Engineer: A phenylalanine lies exposed on the strands of our target, a PaaI family thioesterase from Eubacteriales, and a 90-residue minibinder rests two helices across that surface.

The target sequence is: MKQILPENRGIEDNLFNAICTRFDELHAHQTFGISLTYMGPGTVGMKMITGQEFTTVQTRLHGGVIAALLDTAMGQAVVSLGKVGTVTLDMSLNYLAPVFLGTELEAEGNVIHAGRSTAVTEANVYDNNGKLVATSRGTFFVTNKPDITGAS

The starting binder is: GKFPKSFKDKFTEEEREVIALKAAGFAALKDDLDDAANNPKTSAETLKILEEELQGVYNKTLSFLQENFGGAFDGVESYDDMLDLARVFS

Computed backbone of the complex, before any changes:
Amino acid sequence: MKQILPENRGIEDNLFNAICTRFDELHAHQTFGISLTYMGPGTVGMKMITGQEFTTVQTRLHGGVIAALLDTAMGQAVVSLGKVGTVTLDMSLNYLAPVFLGTELEAEGNVIHAGRSTAVTEANVYDNNGKLVATSRGTFFVTNKPDITGAS
Amino acid sequence: GKFPKSFKDKFTEEEREVIALKAAGFAALKDDLDDAANNPKTSAETLKILEEELQGVYNKTLSFLQENFGGAFDGVESYDDMLDLARVFS
Repeated sequence: MKQILPENRGIEDNLFNAICTRFDELHAHQTFGISLTYMGPGTVGMKMITGQEFTTVQTRLHGGVIAALLDTAMGQAVVSLGKVGTVTLDMSLNYLAPVFLGTELEAEGNVIHAGRSTAVTEANVYDNNGKLVATSRGTFFVTNKPDITGAS
Repeated sequence: GKFPKSFKDKFTEEEREVIALKAAGFAALKDDLDDAANNPKTSAETLKILEEELQGVYNKTLSFLQENFGGAFDGVESYDDMLDLARVFS
């Protein structure tokens, strides 16, 4: 099987490679089974293959997993602008359809506006058939200090 | 402002940190929105989205403060009041 690297959509190559490596090494991304499919400045695609460990009743995917995918897509879209640290300040989401075990989810995240210290983003999640199953909007506190943590 | 600097003395250090984070987040978004509004390249659609997000952050921040601190934040009635909290807790 071929490992398909994410598509670079206009990020400087050294930065792109560093971001992709860091993305794949994070424990939360490994646990959720999330991988990048593309990345450009302020835009990201990713996929997640659903597993039984993420289901609730009747093989329905837990909504919290979809929320994690949306948050990851939005935060990664901010990182793709070269921001060093991001903390989710606020997130709202809409669940539009149920998702069941065996669905490969695709997410896209986009920065709507990046200011000096915040970024406003949106994300969408689609099922195998391209059906929109969830959408979100979020605000991130951004910094050049990589050790800032998101306390809530 | 509506809140004296001594207002923060009513809270523990852990409480001050959470309040400060929430108020600073609102203030940061407000500053960035004001910058965007003064930038002639910012589209009207983007400004509308930013204004909606700011209102949402305000509402959620205020609800958080009201739910967790009794009546201490009942005086927050406007964006300017929330900015004043950011100053006090900075």

How should I read the comparisons?

Analyst: All structures and binding effects here are computed rather than measured, and they may be mistaken. Each design is compared with the parent sequence, meaning the best so far. Mutations are always in the binder, while the site, from L89 upward and including that phenylalanine, F141, belongs to the target.

Engineer: What does D32Y, in helix 2, do?

Analyst: It brings a large predicted loss. D32 sits against the target's G115 and hydrogen bonds to the backbone of R116, S117 and T118, as well as the T118 side chain. With tyrosine, the binder cannot be placed reliably. A compact carboxylate suits the backbone amides of a loop, and a bulky ring probably cannot substitute.

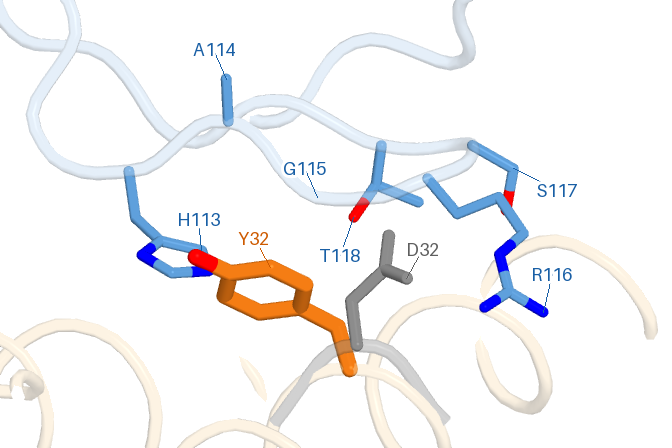
D32Y is overlaid on the parent's pose near target residues H113 to T118, with the old side chain gray, the new one orange and the target's residues blue. In every panel, a dashed line is a polar contact in that particular model; a bond that most other predictions lack is treated as absent in the text.

Engineer: And G25A, in the same helix?

Analyst: Predicted binding is about the same. Glycine only grazes the target's L89, whereas alanine rests against both L89 and F141. There seems to be room for a methyl group, but filling it brings no clear benefit, so glycine stays.

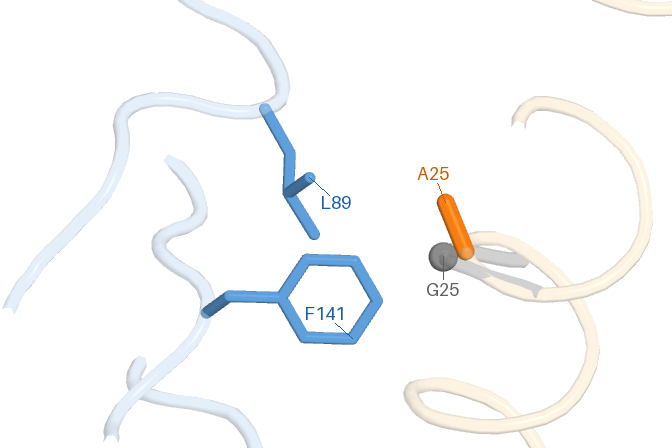
G25A is shown with target residues L89 and F141.

Engineer: How does A28L fare, a turn further along?

Analyst: The predicted effect is neutral. Alanine already meets the target's F141, and leucine keeps that contact while reaching S117 in the loop. A small side chain appears sufficient against this ring.

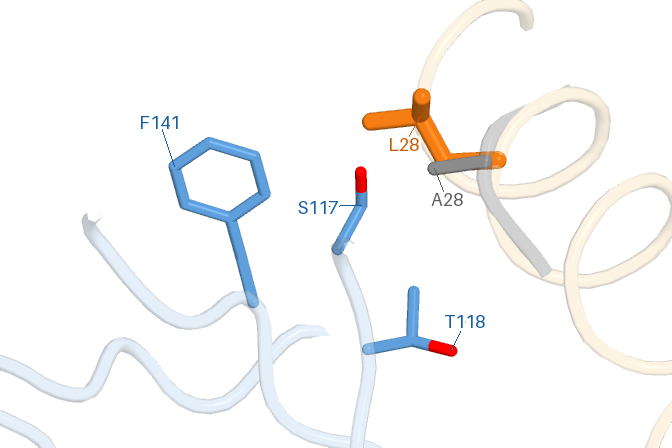
A28L is shown beside the target's S117, T118 and F141.

Engineer: What about L29V, next door?

Analyst: It matches the parent sequence in silico and is not kept. Leucine covers the target's T118 and T139, while the shorter valine retains only T118. Elsewhere, binder L21 picks up F141 and binder V57 picks up L89 and T139, which may offset the lost reach.

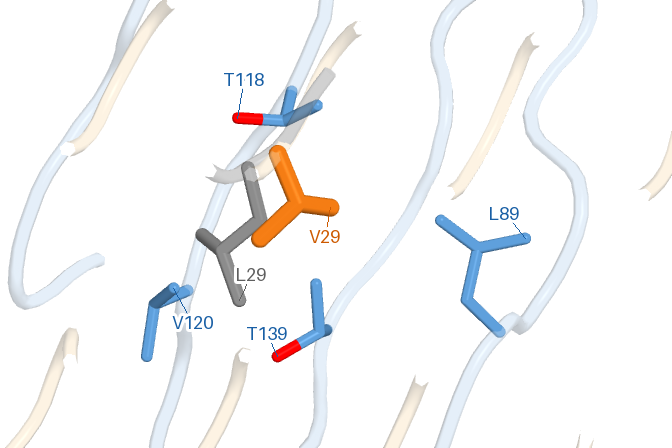
L29V appears among target residues L89, T118, V120 and T139.

Engineer: And the same substitution in helix 3, L50V?

Analyst: There is no clear predicted change, so leucine remains. Either side chain lies against the target's H113 and V120, and with valine, binder T46 also meets H113. This patch apparently accepts a smaller hydrophobic residue.

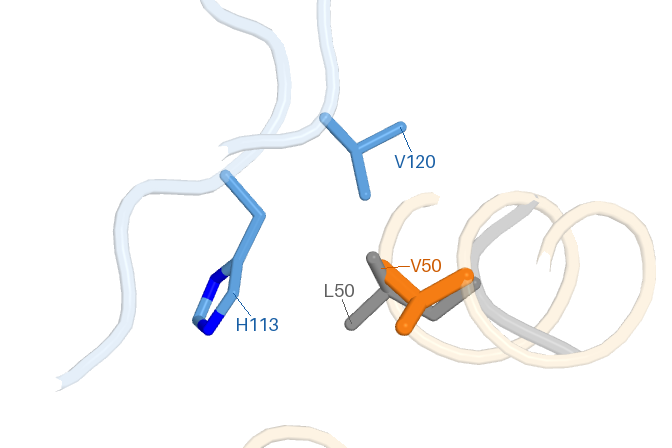
L50V is drawn with the target's H113 and V120.

Engineer: Back in helix 2, what comes of A28Y?

Analyst: It is computed to be neutral. Like leucine, tyrosine keeps the contact with the target's F141 and adds S117. The position seems open enough to hold large side chains without rewarding them, and alanine stays.

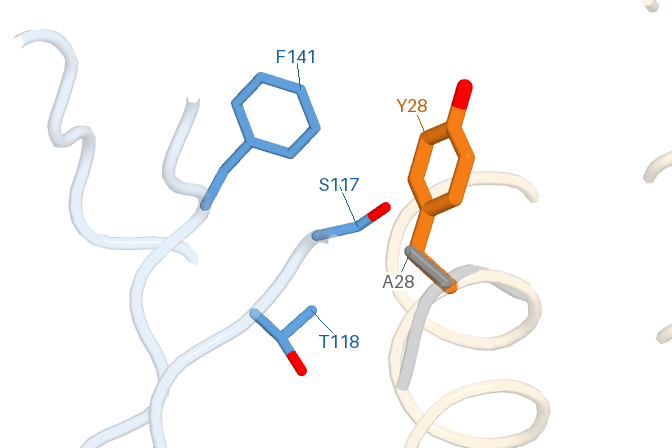
A28Y is shown with target residues S117, T118 and F141.

Engineer: What does L29M do in that helix?

Analyst: This design is predicted to bind better and becomes the parent sequence. Methionine keeps the target's T139 and trades T118 for L89. Its flexible, unbranched chain may fit the sheet better than leucine or valine does.

Other binder residues shift too, so the cause may be distributed. T46 meets H113, E53 forms a salt bridge with R137 while losing its V120 contact and T139 hydrogen bond, and K60 stops packing against D90.

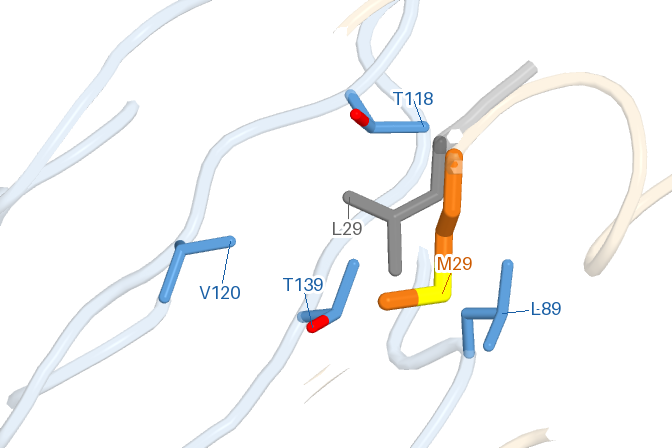
L29M is drawn among the target's L89, T118, V120 and T139.

Engineer: How about D32P, also in helix 2?

Analyst: The predicted effect is strongly negative. No dependable bound arrangement emerges once aspartate's hydrogen bonds to the target's R116, S117 and T118 are removed. Proline may also distort the helix, but since tyrosine fares similarly, the missing carboxylate is the likeliest shared cause.

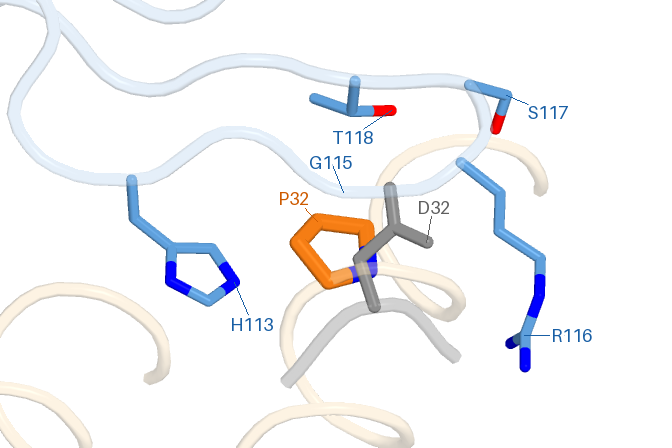
D32P appears with target residues H113 and G115 to T118.

Engineer: What happens with T46I, in helix 3?

Analyst: It gives a predicted gain and joins L29M in the parent sequence. The local contacts do not explain why, as threonine rests on the target's H113 and isoleucine only brushes I112 and H113.

Further away, binder L21 and A24 gain F141, M29 exchanges L89 for T118, and V57 leaves D90. The benefit could come from a subtle change in how the helices sit.

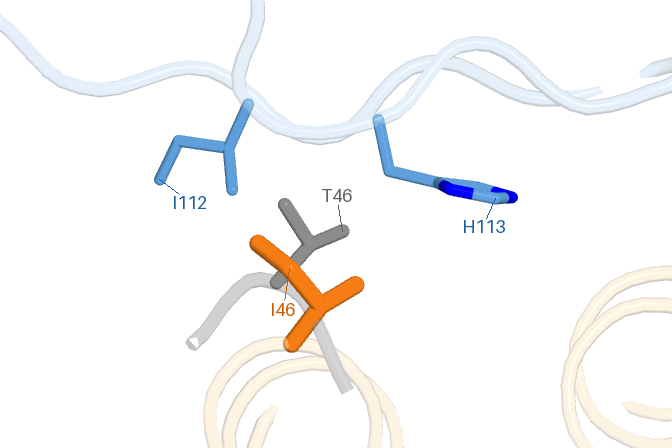
T46I is shown beside the target's I112 and H113.

Engineer: And G56R, further along helix 3?

Analyst: That design underperforms in silico. Glycine hardly reaches the target's D90, and arginine settles against S92 without forming a salt bridge to that aspartate. Binder V57 and K60 gain packing with D90, but L21 and A24 lose F141, and M29 loses V120. The new contacts seem a poor trade for the hydrophobic ones.

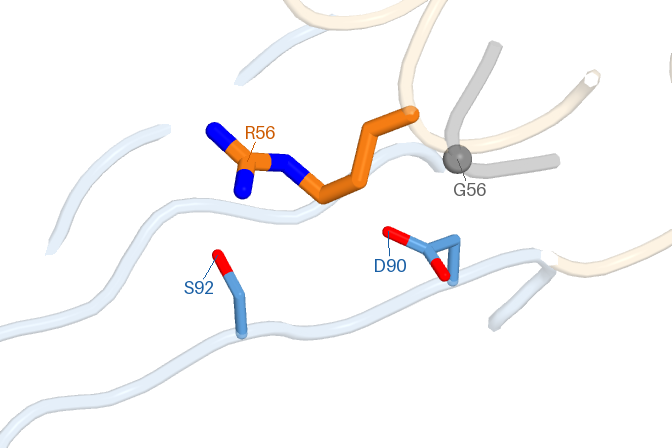
G56R is drawn with target residues D90 and S92.

Engineer: What is the result for E53Q, a turn earlier?

Analyst: It is predicted to bind about equally well and is not carried forward. In this parent, E53 lies on the target's V120 and R137, forms a salt bridge with R137 and hydrogen bonds to T139, but sits near the similarly charged D90.

Glutamine keeps the packing and hydrogen bond while shedding both charge interactions. Binder I49 also loses I112, and E52 loses its salt bridge to R137, so these costs may cancel any relief from repulsion.

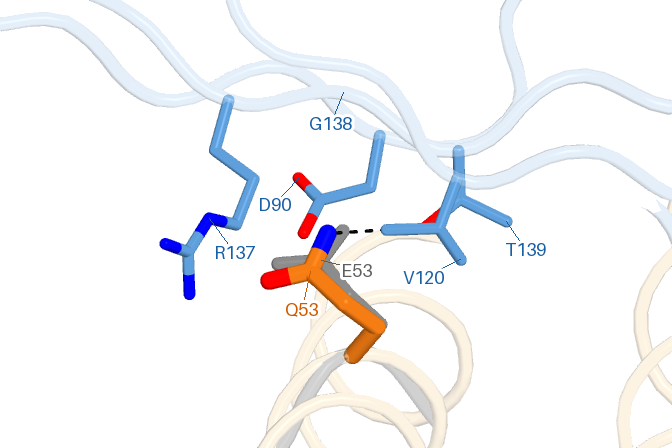
E53Q is shown with the target's D90, V120, R137 and T139.

Engineer: How does I49Q, in the same helix, compare?

Analyst: It is computed to be highly unfavorable. Isoleucine nestles against the target's I112 and R137, and glutamine scarcely engages either. The salt bridge from binder E52 to R137 disappears, as does M29's contact with T139. A nonpolar side chain probably suits I112 and the hydrocarbon stem of R137, and may help position that arginine.

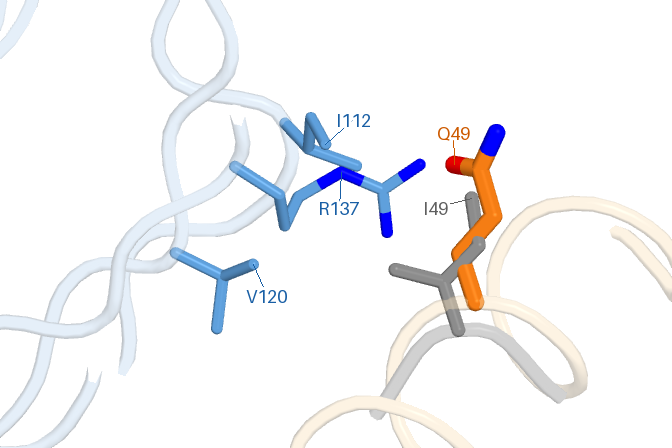
I49Q appears beside target residues I112, V120 and R137.

Engineer: What about V57N, still in helix 3?

Analyst: This design is predicted to bind far worse. Valine sits on the target's L89 and T139, whereas asparagine makes only a glancing contact with D90. Binder L21 and A24 also come off F141, and M29 off V120. A polar amide seems ill suited to this patch, and the disturbance extends to helix 2.

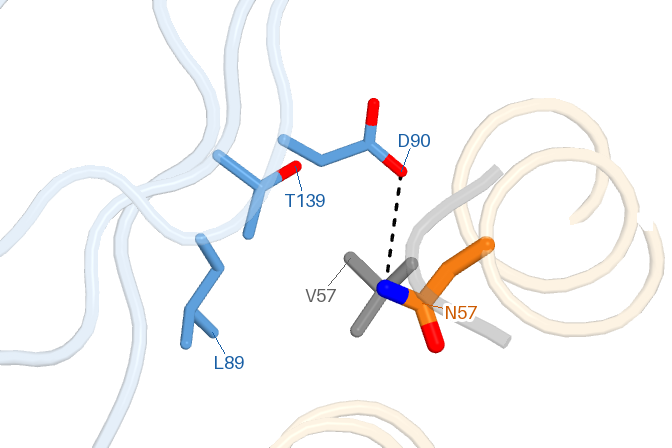
V57N is drawn with the target's L89, D90 and T139.

Engineer: And G25P, in helix 2?

Analyst: The predicted loss is large. Glycine skims the target's L89 and F141 in this parent. Proline makes fuller contact with L89, and binder I46 gains I112, but L21 and A24 lose F141 and M29 loses V120. Alanine is tolerated in the starting binder, so the likely problem is proline's ring, which removes a backbone hydrogen bond donor and strains the helix.

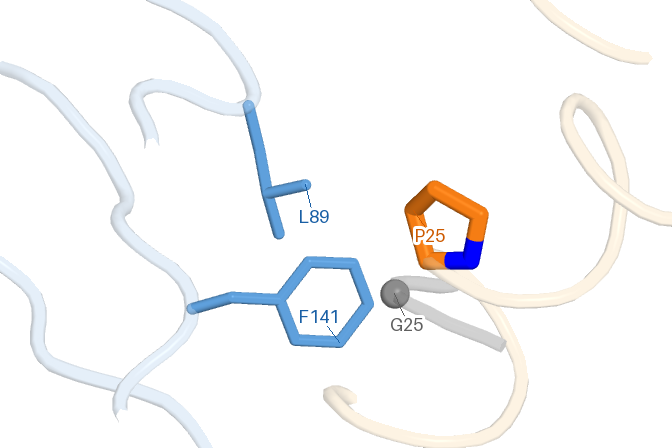
G25P is shown near target residues L89 and F141.

Engineer: What does K60V do in helix 3?

Analyst: It comes out level in silico, and lysine stays. K60 makes a salt bridge with the target's D90 and a hydrogen bond to the M91 backbone, while valine just grazes L89 and D90. Those polar links may be worth little overall, perhaps because water competes for them.

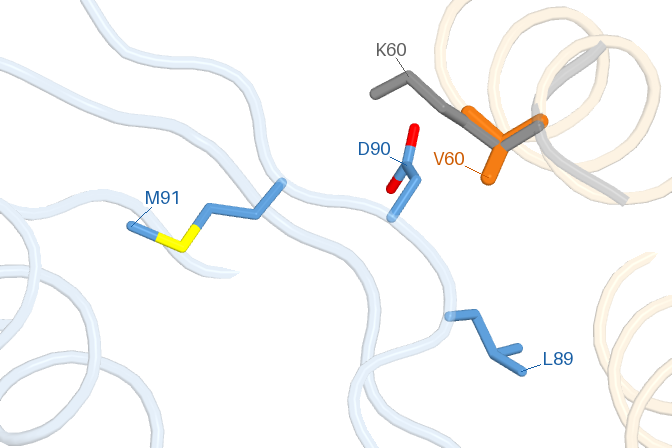
K60V appears with the target's L89, D90 and M91.

Engineer: How about D31S, in helix 2?

Analyst: Neither a gain nor a loss is predicted, so the parent sequence stands. Aspartate has no consistent partner on the target, and serine only brushes R116. Unlike its neighbor D32, this residue seems peripheral.

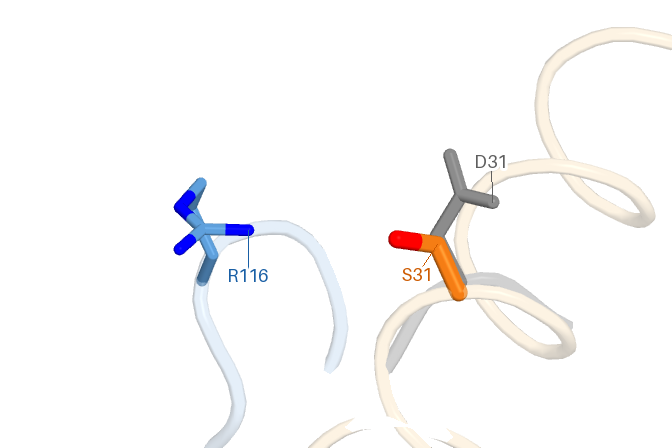
D31S is shown beside target residue R116.

Engineer: And E53S, in helix 3?

Analyst: It outperforms the parent sequence in silico and is kept. Serine retains the target's V120, gives up glutamate's interactions with R137 and T139, and removes the negative charge near D90.

Glutamine also removes that charge with no net benefit, so size probably matters too. Serine leaves binder I49 on I112 and E52 paired with R137, both of which are lost with glutamine.

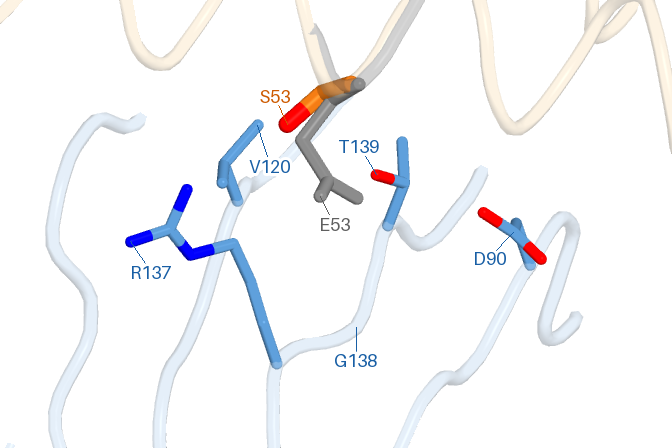
E53S is drawn among the target's D90, V120, R137 and T139.

Engineer: Which design is best overall?

Analyst: The one carrying L29M+T46I+E53S. It is predicted to bind far better than the start, and its interface is modelled with confidence.

Its sequence is: GKFPKSFKDKFTEEEREVIALKAAGFAAMKDDLDDAANNPKTSAEILKILEESLQGVYNKTLSFLQENFGGAFDGVESYDDMLDLARVFS

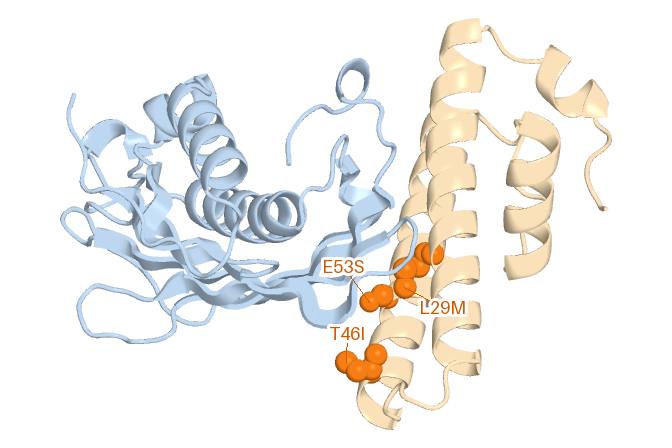
The whole complex shows the target in pale blue and the binder in pale orange, with the L29M+T46I+E53S side chains as orange spheres.

Engineer: So what does this target want from a binder?

Analyst: The predictions favor an aspartate at binder position 32, hydrogen bonded to the target's R116 to T118 stretch, beside a broad nonpolar face. In helix 2, L21, A24 and A28 gather around the target's F141, and a flexible methionine at 29 spans T118, V120 and T139.

In helix 3, they favor hydrophobic side chains at 49, against I112 and R137, and at 57, against L89 and T139. I46 and L50 cover H113 in the best design, and a small, uncharged residue suits 53. Binder D35 and E52 form salt bridges with R116 and R137, though neither is mutated here.

Positions 28, 31, 50 and 60 tolerate the substitutions tried. The predictions argue against tyrosine or proline at 32, polar amides at 49 or 57, proline at 25 and arginine at 56.